Side-chain changes in a minibinder against an IclR protein

The starting design is an 89-residue minibinder modelled against an IclR helix-turn-helix protein from Acetobacteraceae. All structures and binding effects here are computed, not measured.

Target: MDASFKPVPAVSKCLAILRLLDTEVGQGMSLSAIAARLSLTKSHCLMILRTLLAEGWLTYDAERQRYGLAPSLLLDLAATIRRHDRGSVVQDILARLAEDIGLPCLLSRVNADGSFSCLHRVQGGHGLVINVAIGQHYPADAPAQMRARLAALSEEDAEAQLQAMPLRAYTGATTTDKAAIRREIAEARRRGFAVGRMEYLEGIGSIATAIADGGGQPGLVLQCTGPQAAMAPREEELGAAILAAAARIAVAWQLH

Starting design: GRRLRELDSEFERLLDELERDLEELLEEYKRNPSMSREDLIAAMAAAVARFFRKLRKEVGNDDTRVVVIRYDDEVFIFYLDGNGRVRLL

Modelled complex:
């Protein structure tokens, strides 16, 4: 549990309503059914539904007195995803990287709480590339990603964040000693990339670097993952490839 | 924690399985002149549907709802709708 995160209750209920309507087949739901299912008063539920209607995110069938998701919402999301993936220079850079190194590559956004949301997970080759555009969420103390992120901050900011960070052991190899992690961050600052050796998943290595988002803060993290035994002899090669791709992504991201 | 680590490994395995399924499908499409583009799209949708089902059942992942497949110069965007069906954009 991230103790610093406090969701806004009205937003949480709005999302719950959207998810609930997304699961209903064909006909939508009445105000009474939605309110009962989510343990909301009818008046509170109605205010949320009216807000979503005014924004064009819902439809209302007056004859059946039922609310449903607006088709235009789905089309807007689909069109945005289609435009992004078809014309994305970042996607091309990731596809080239994954093909060149022979390992899966992940590009993640750094969230406000320091955790990571995977924007792209890319793997493949020989003319076929698969990108999972909305993927896994990683905790703020994910070893390689965290060290890459902190290494891109000033020494003062990195230390303050490390001191405040709860650290968990994900495997028997996970480093949780903050003095040891400071040394890993210093090494990552020197090399340009951070390394996690079986510290998040058993037998899996990871190499990561942070990418500035134009404001001088590391807004993105690029990484590759694979079997530790296969990555260990290639650490410098993979680090160099990741850094080169990260530099190209940084330019492309600022232009878009 | 420990369950998340196991689930991340299963995600990787399922994505590798999808990749393998798609590779086989695309080889069949290249070799089989009686397989229409609509047949290919339907079979790709079925493979993606199996991937999403396994993610939900074996990983408990309901957050991954879009798969982008790039083949040659063509991009296919599949998404999981509210009815549990895989749709092409």

The binder's first helix runs along the target, from Tyr170 past Arg121 and Gln123 to Leu128. Its first strand pairs with the target's Val129 and Asn131 through backbone hydrogen bonds, while its second strand and tail lie near the target's Ala78 to Arg86. Each trial changes the binder and is compared with the current lead, initially this design.

Trial 1 makes L26W and I77H, and ranks far worse. In the lead, Leu26 rests on the target's Leu128, and Ile77 on its Arg82 and Asp85. The variant has no reliable placement. A bulky indole or a polar imidazole may fit these contacts poorly, but their effects cannot be separated.

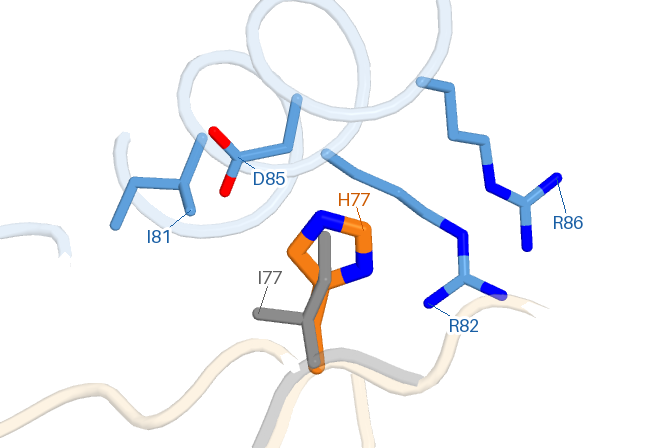
I77H overlaid on the earlier pose, with the old side chain gray, the new one orange, and target residues Ile81, Arg82, Asp85 and Arg86 blue. Dashes in these pictures mark polar contacts in a single prediction; some don't hold up in repeat predictions, and the text doesn't count them.

Trial 2, R5I with V75I, is predicted to be very damaging. Arg5 hydrogen-bonds to the backbone of target Tyr170, which an isoleucine side chain cannot do, and Val75 lies against target Arg86, where extra bulk might crowd. The model settles on no pose, leaving the cause open.

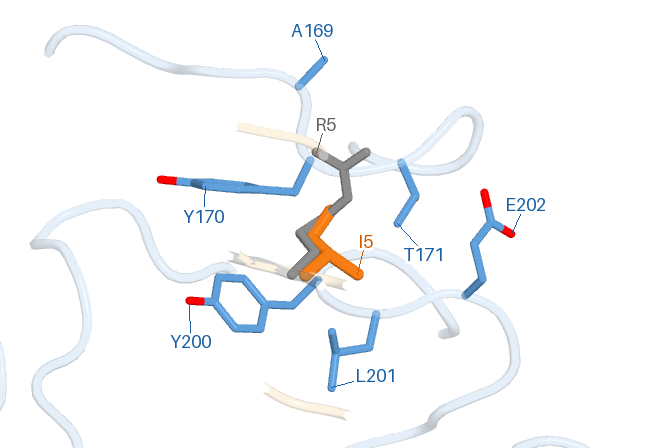
R5I overlaid on the earlier pose, near target Tyr170, Tyr200 and Leu201.

Trial 3 pairs F11Y with L89V, and predicted binding is much weaker. Phe11 sits against target Gln136, and the terminal Leu89 against target Ala78. Tyrosine adds a hydroxyl that needs a partner and valine shortens the reach, but without a dependable pose neither explanation can be checked.

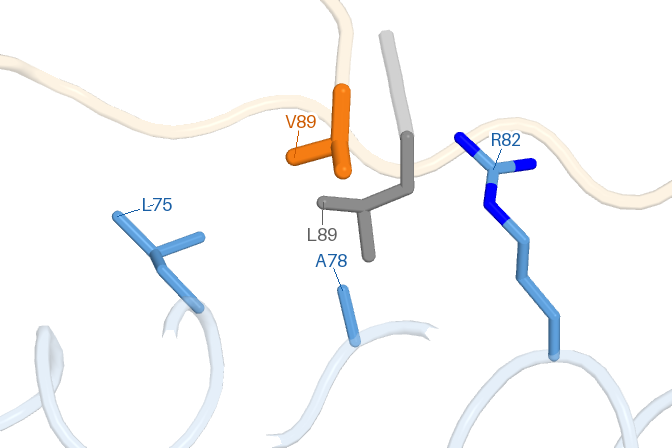
L89V with target Leu75, Ala78 and Arg82.

Trial 4, I69P, is far less likely to bind, by the model. Ile69 only grazes target Leu128 and Val129, but it lies between the binder residues that pair with the target's strand. Proline lacks a backbone NH and restricts the chain, so it probably distorts that pairing. No convincing complex emerges.

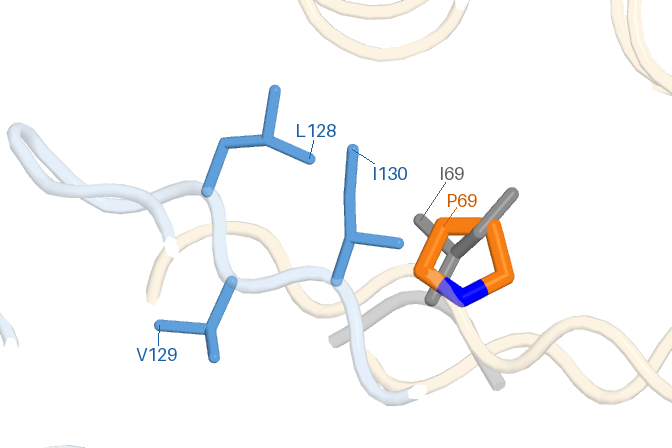
I69P overlaid on the earlier pose, beside target Leu128, Val129 and Ile130.

Trial 5 combines L15F and R70L, and ranks worse. Leu15 nestles among target Arg121, Gln123 and Val132, while Arg70 forms a salt bridge with target Asp92. Phenylalanine may be too large and leucine carries no charge, though the variant's placement is too uncertain to show which matters.

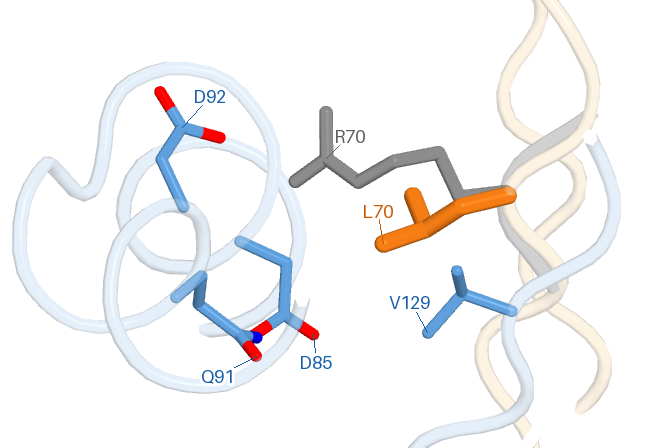
R70L overlaid on the earlier pose, with target Asp85, Gln91, Asp92 and Val129.

In trial 6, L22Y is predicted to be very harmful. Leu22 makes a hydrophobic contact with target Ile130, and with tyrosine the model finds no trustworthy pose. The longer, polar-tipped ring probably fits this spot poorly.

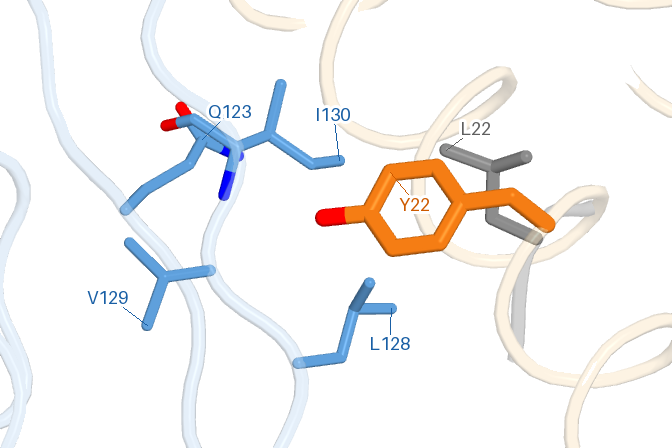
L22Y overlaid on the earlier pose, near target Gln123, Leu128 and Ile130.

Trial 7, I69N with N83D, ranks far worse. Ile69 has little contact with the target and the binder's loop residue Asn83 has none that persists, so contacts do not explain the loss of a clear pose. Asparagine, like proline, suits a strand less well than isoleucine, which may contribute.

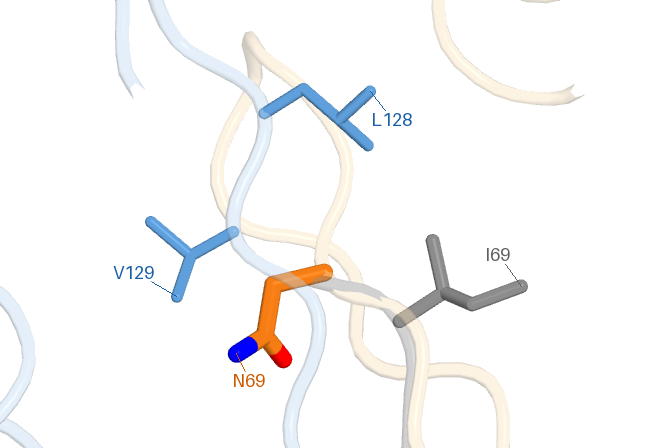
I69N overlaid on the earlier pose, beside target Leu128 and Val129.

Trial 8, R5P, is predicted to be advantageous and becomes the current lead. Arg5 hydrogen-bonded to target Tyr170 and lay against it and Leu201. Pro5 gives up the bond and rests on Tyr170 and Tyr200, while the binder's Ser9 now meets Leu201. Proline is well accommodated in a helix's first turn, and its compact ring plausibly suits the tyrosines.

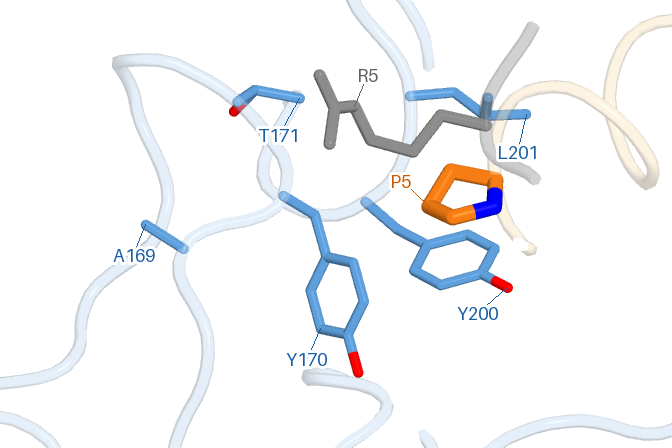
R5P with target Tyr170, Tyr200 and Leu201.

Trial 9 makes R3T, R70I and L89I, and predicted binding is weaker. The binder adopts a different pose. Position 3 loses its hydrogen bond to target Tyr170, and position 89 leaves target Ala78 and Ile81. Position 70 pairs with the backbone of target Val132 and Ile134 instead of Val129. The shift cannot be assigned to one change.

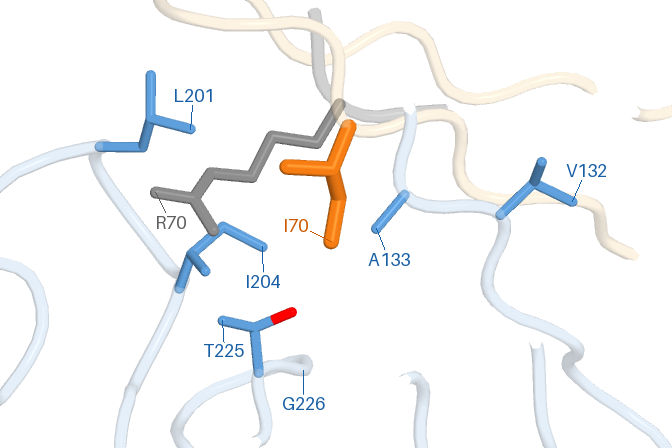
R70I with the old binder overlaid on the new pose, near target Val132, Ala133 and Ile204.

With D16Y, V66M and V75W, trial 10 is much less likely to bind, by the model. In the lead, Asp16 hydrogen-bonds to target Gln123, and the backbones of Val66 and Val75 bond to target Ala133 and Arg86, respectively. All the replacements are larger, so crowding is possible, but no firm pose is available to show it.

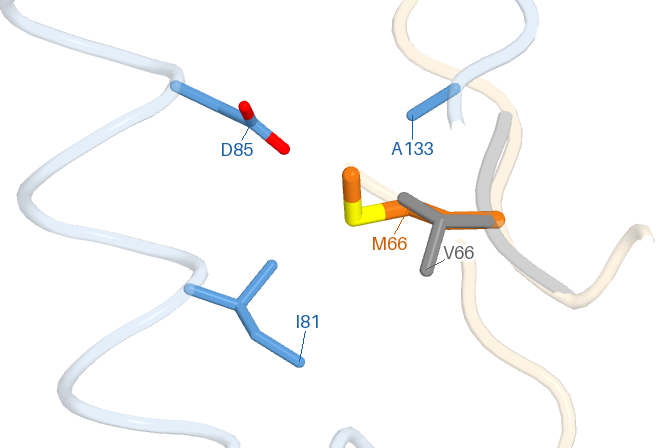
V66M overlaid on the earlier pose, with target Ile81, Asp85 and Ala133.

Trial 11, E19R, is predicted to be helpful and is carried forward. Glu19 hydrogen-bonded to target Gln123. Arg19 keeps the contact with target Ile130 and reaches the backbone of Gly125 and Leu128, where its guanidinium can donate hydrogen bonds to carbonyls, as a carboxylate cannot. The binder's Glu12 picks up Gln123. These gains apparently outweigh a lost backbone bond between binder Asp72 and target Gly127.

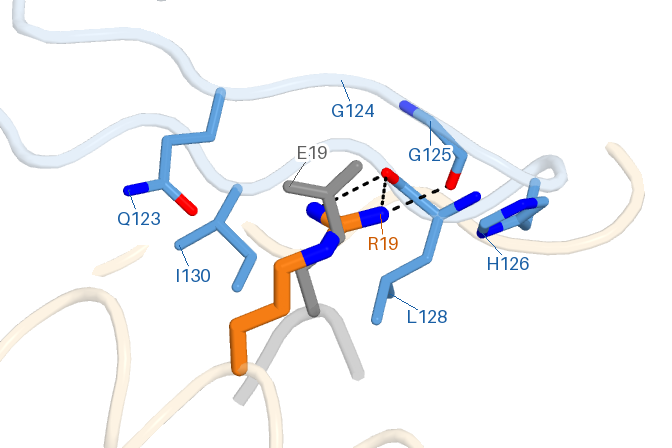
E19R with target Gln123, Gly125, Leu128 and Ile130.

Trial 12, L7K with E12N, ranks better and becomes the current lead. Position 7 only brushes target Gln136 before and after. Glu12 had a salt bridge to target Arg121 and a hydrogen bond to Gln123, whereas Asn12 just hydrogen-bonds to Arg121. The binder's Asp8 also loses its salt bridge to Arg121, and Pro5 its contact with target Leu201. The contacts do not explain the gain, and neither change can claim it alone.

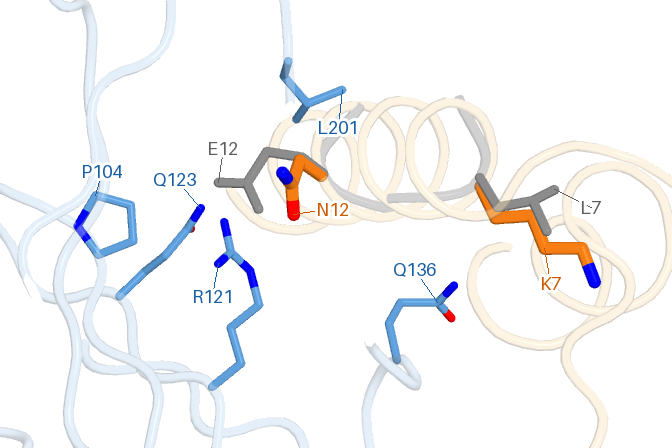
E12N and L7K with target Arg121, Gln123 and Gln136.

Trial 13 makes R70I alone, and predicted binding is far weaker. Arg70 supplies a salt bridge to target Asp92 and a backbone bond to Val129, and the variant has no credible pose. Isoleucine could in principle keep the backbone bond, so the long, charged side chain is probably what matters, consistent with the other hydrophobic replacements here.

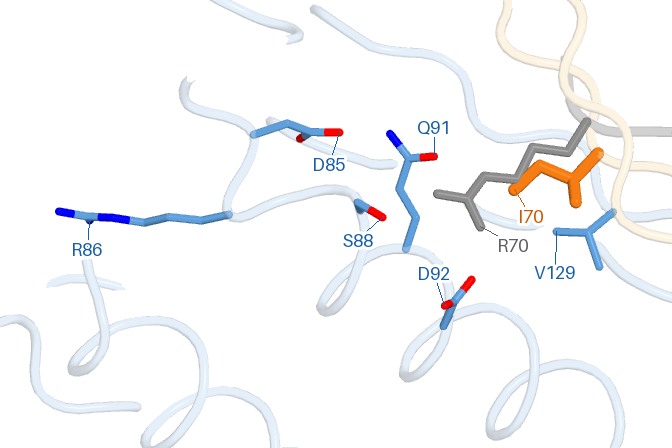
R70I with target Asp85, Gln91, Asp92 and Val129.

Trial 14 brings D16N, V68T and G82N, which together are predicted to be advantageous and give a new current lead. Asn16 keeps the hydrogen bond to target Gln123, Thr68 keeps the backbone pairing with target Asn131, and binder position 82 still has no lasting contact. Threonine retains valine's strand-friendly branching while adding polarity, but these unchanged contacts leave the gain unexplained.

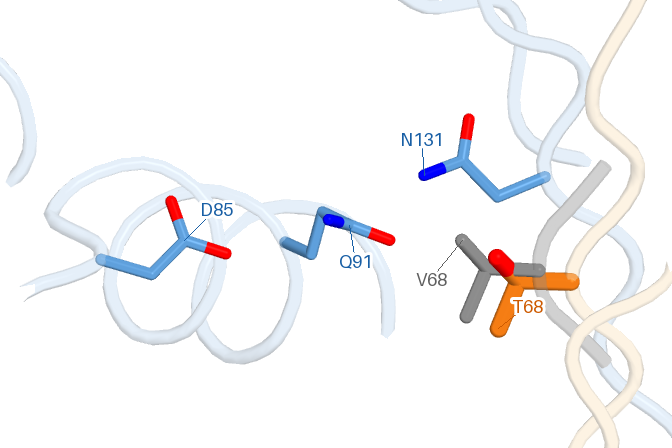
V68T with target Asp85, Gln91 and Asn131.

In trial 15, N12D ranks worse. The hydrogen bond to target Arg121 becomes a salt bridge, and the binder's Asp8 gains one too, while Ser9 touches target Leu201. However, binder Leu15 loses its packing against Arg121, and Phe11 against target Gly135. The added charge may draw Arg121 into an arrangement that costs more in packing than it returns.

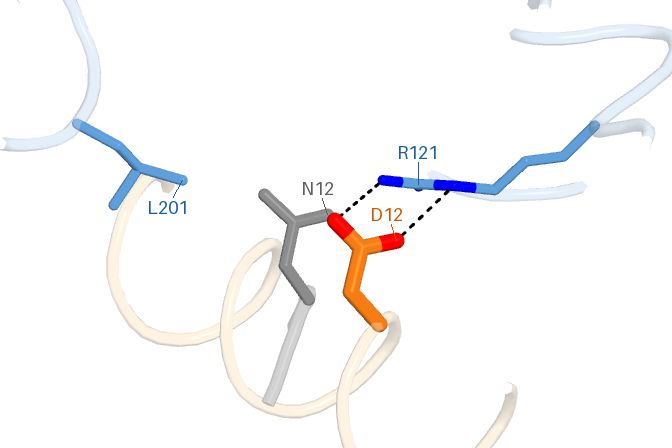
N12D with target Arg121 and Leu201.

The best design overall comes from trial 14 and carries R5P, L7K, E12N, D16N, E19R, V68T and G82N. It ranks far better than the start, and its predicted interface is confident.

Final design: GRRLPEKDSEFNRLLNELRRDLEELLEEYKRNPSMSREDLIAAMAAAVARFFRKLRKEVGNDDTRVVTIRYDDEVFIFYLDNNGRVRLL

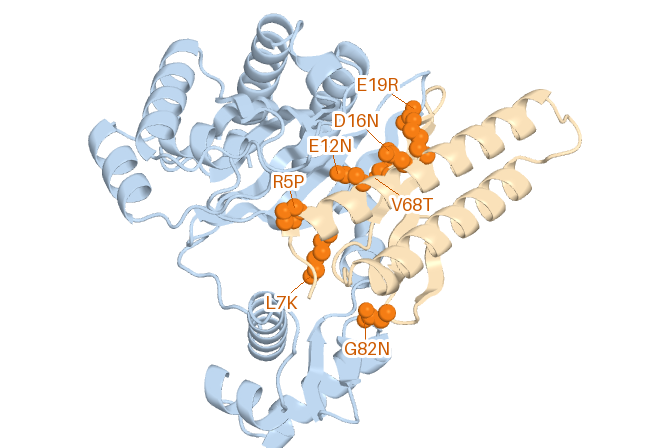
The final complex, with the target pale blue, the binder pale orange and the changed side chains as orange spheres.

For this target, the predictions favor a binder that pairs a strand with the target's Val129, Asn131 and Ala133 through positions 70, 68 and 66. Position 70 does best as arginine, within reach of target Asp92, and position 69 as a strand-forming residue such as isoleucine.

Along the binder's helix, they favor proline at 5 against the target's tyrosines, neutral asparagine at 12 beside Arg121, and arginine at 19 for the backbone of Gly125 and Leu128. The best design also has polar Asp8 and Asn16 bonding to target Tyr138 and Gln123. Its hydrophobic Phe11, Leu15, Leu22 and Leu26 cover the target from Val132 through Ile130 to Leu128, and its Leu89 rests on target Leu75 and Ala78.

The predictions argue against proline in the pairing strand, tyrosine at 22, isoleucine at 70 and aspartate at 12, even though that aspartate adds salt bridges. Larger aromatics at 11, 15, 16, 26 and 75 appear only in poorly ranked combinations, so the case against each is less certain.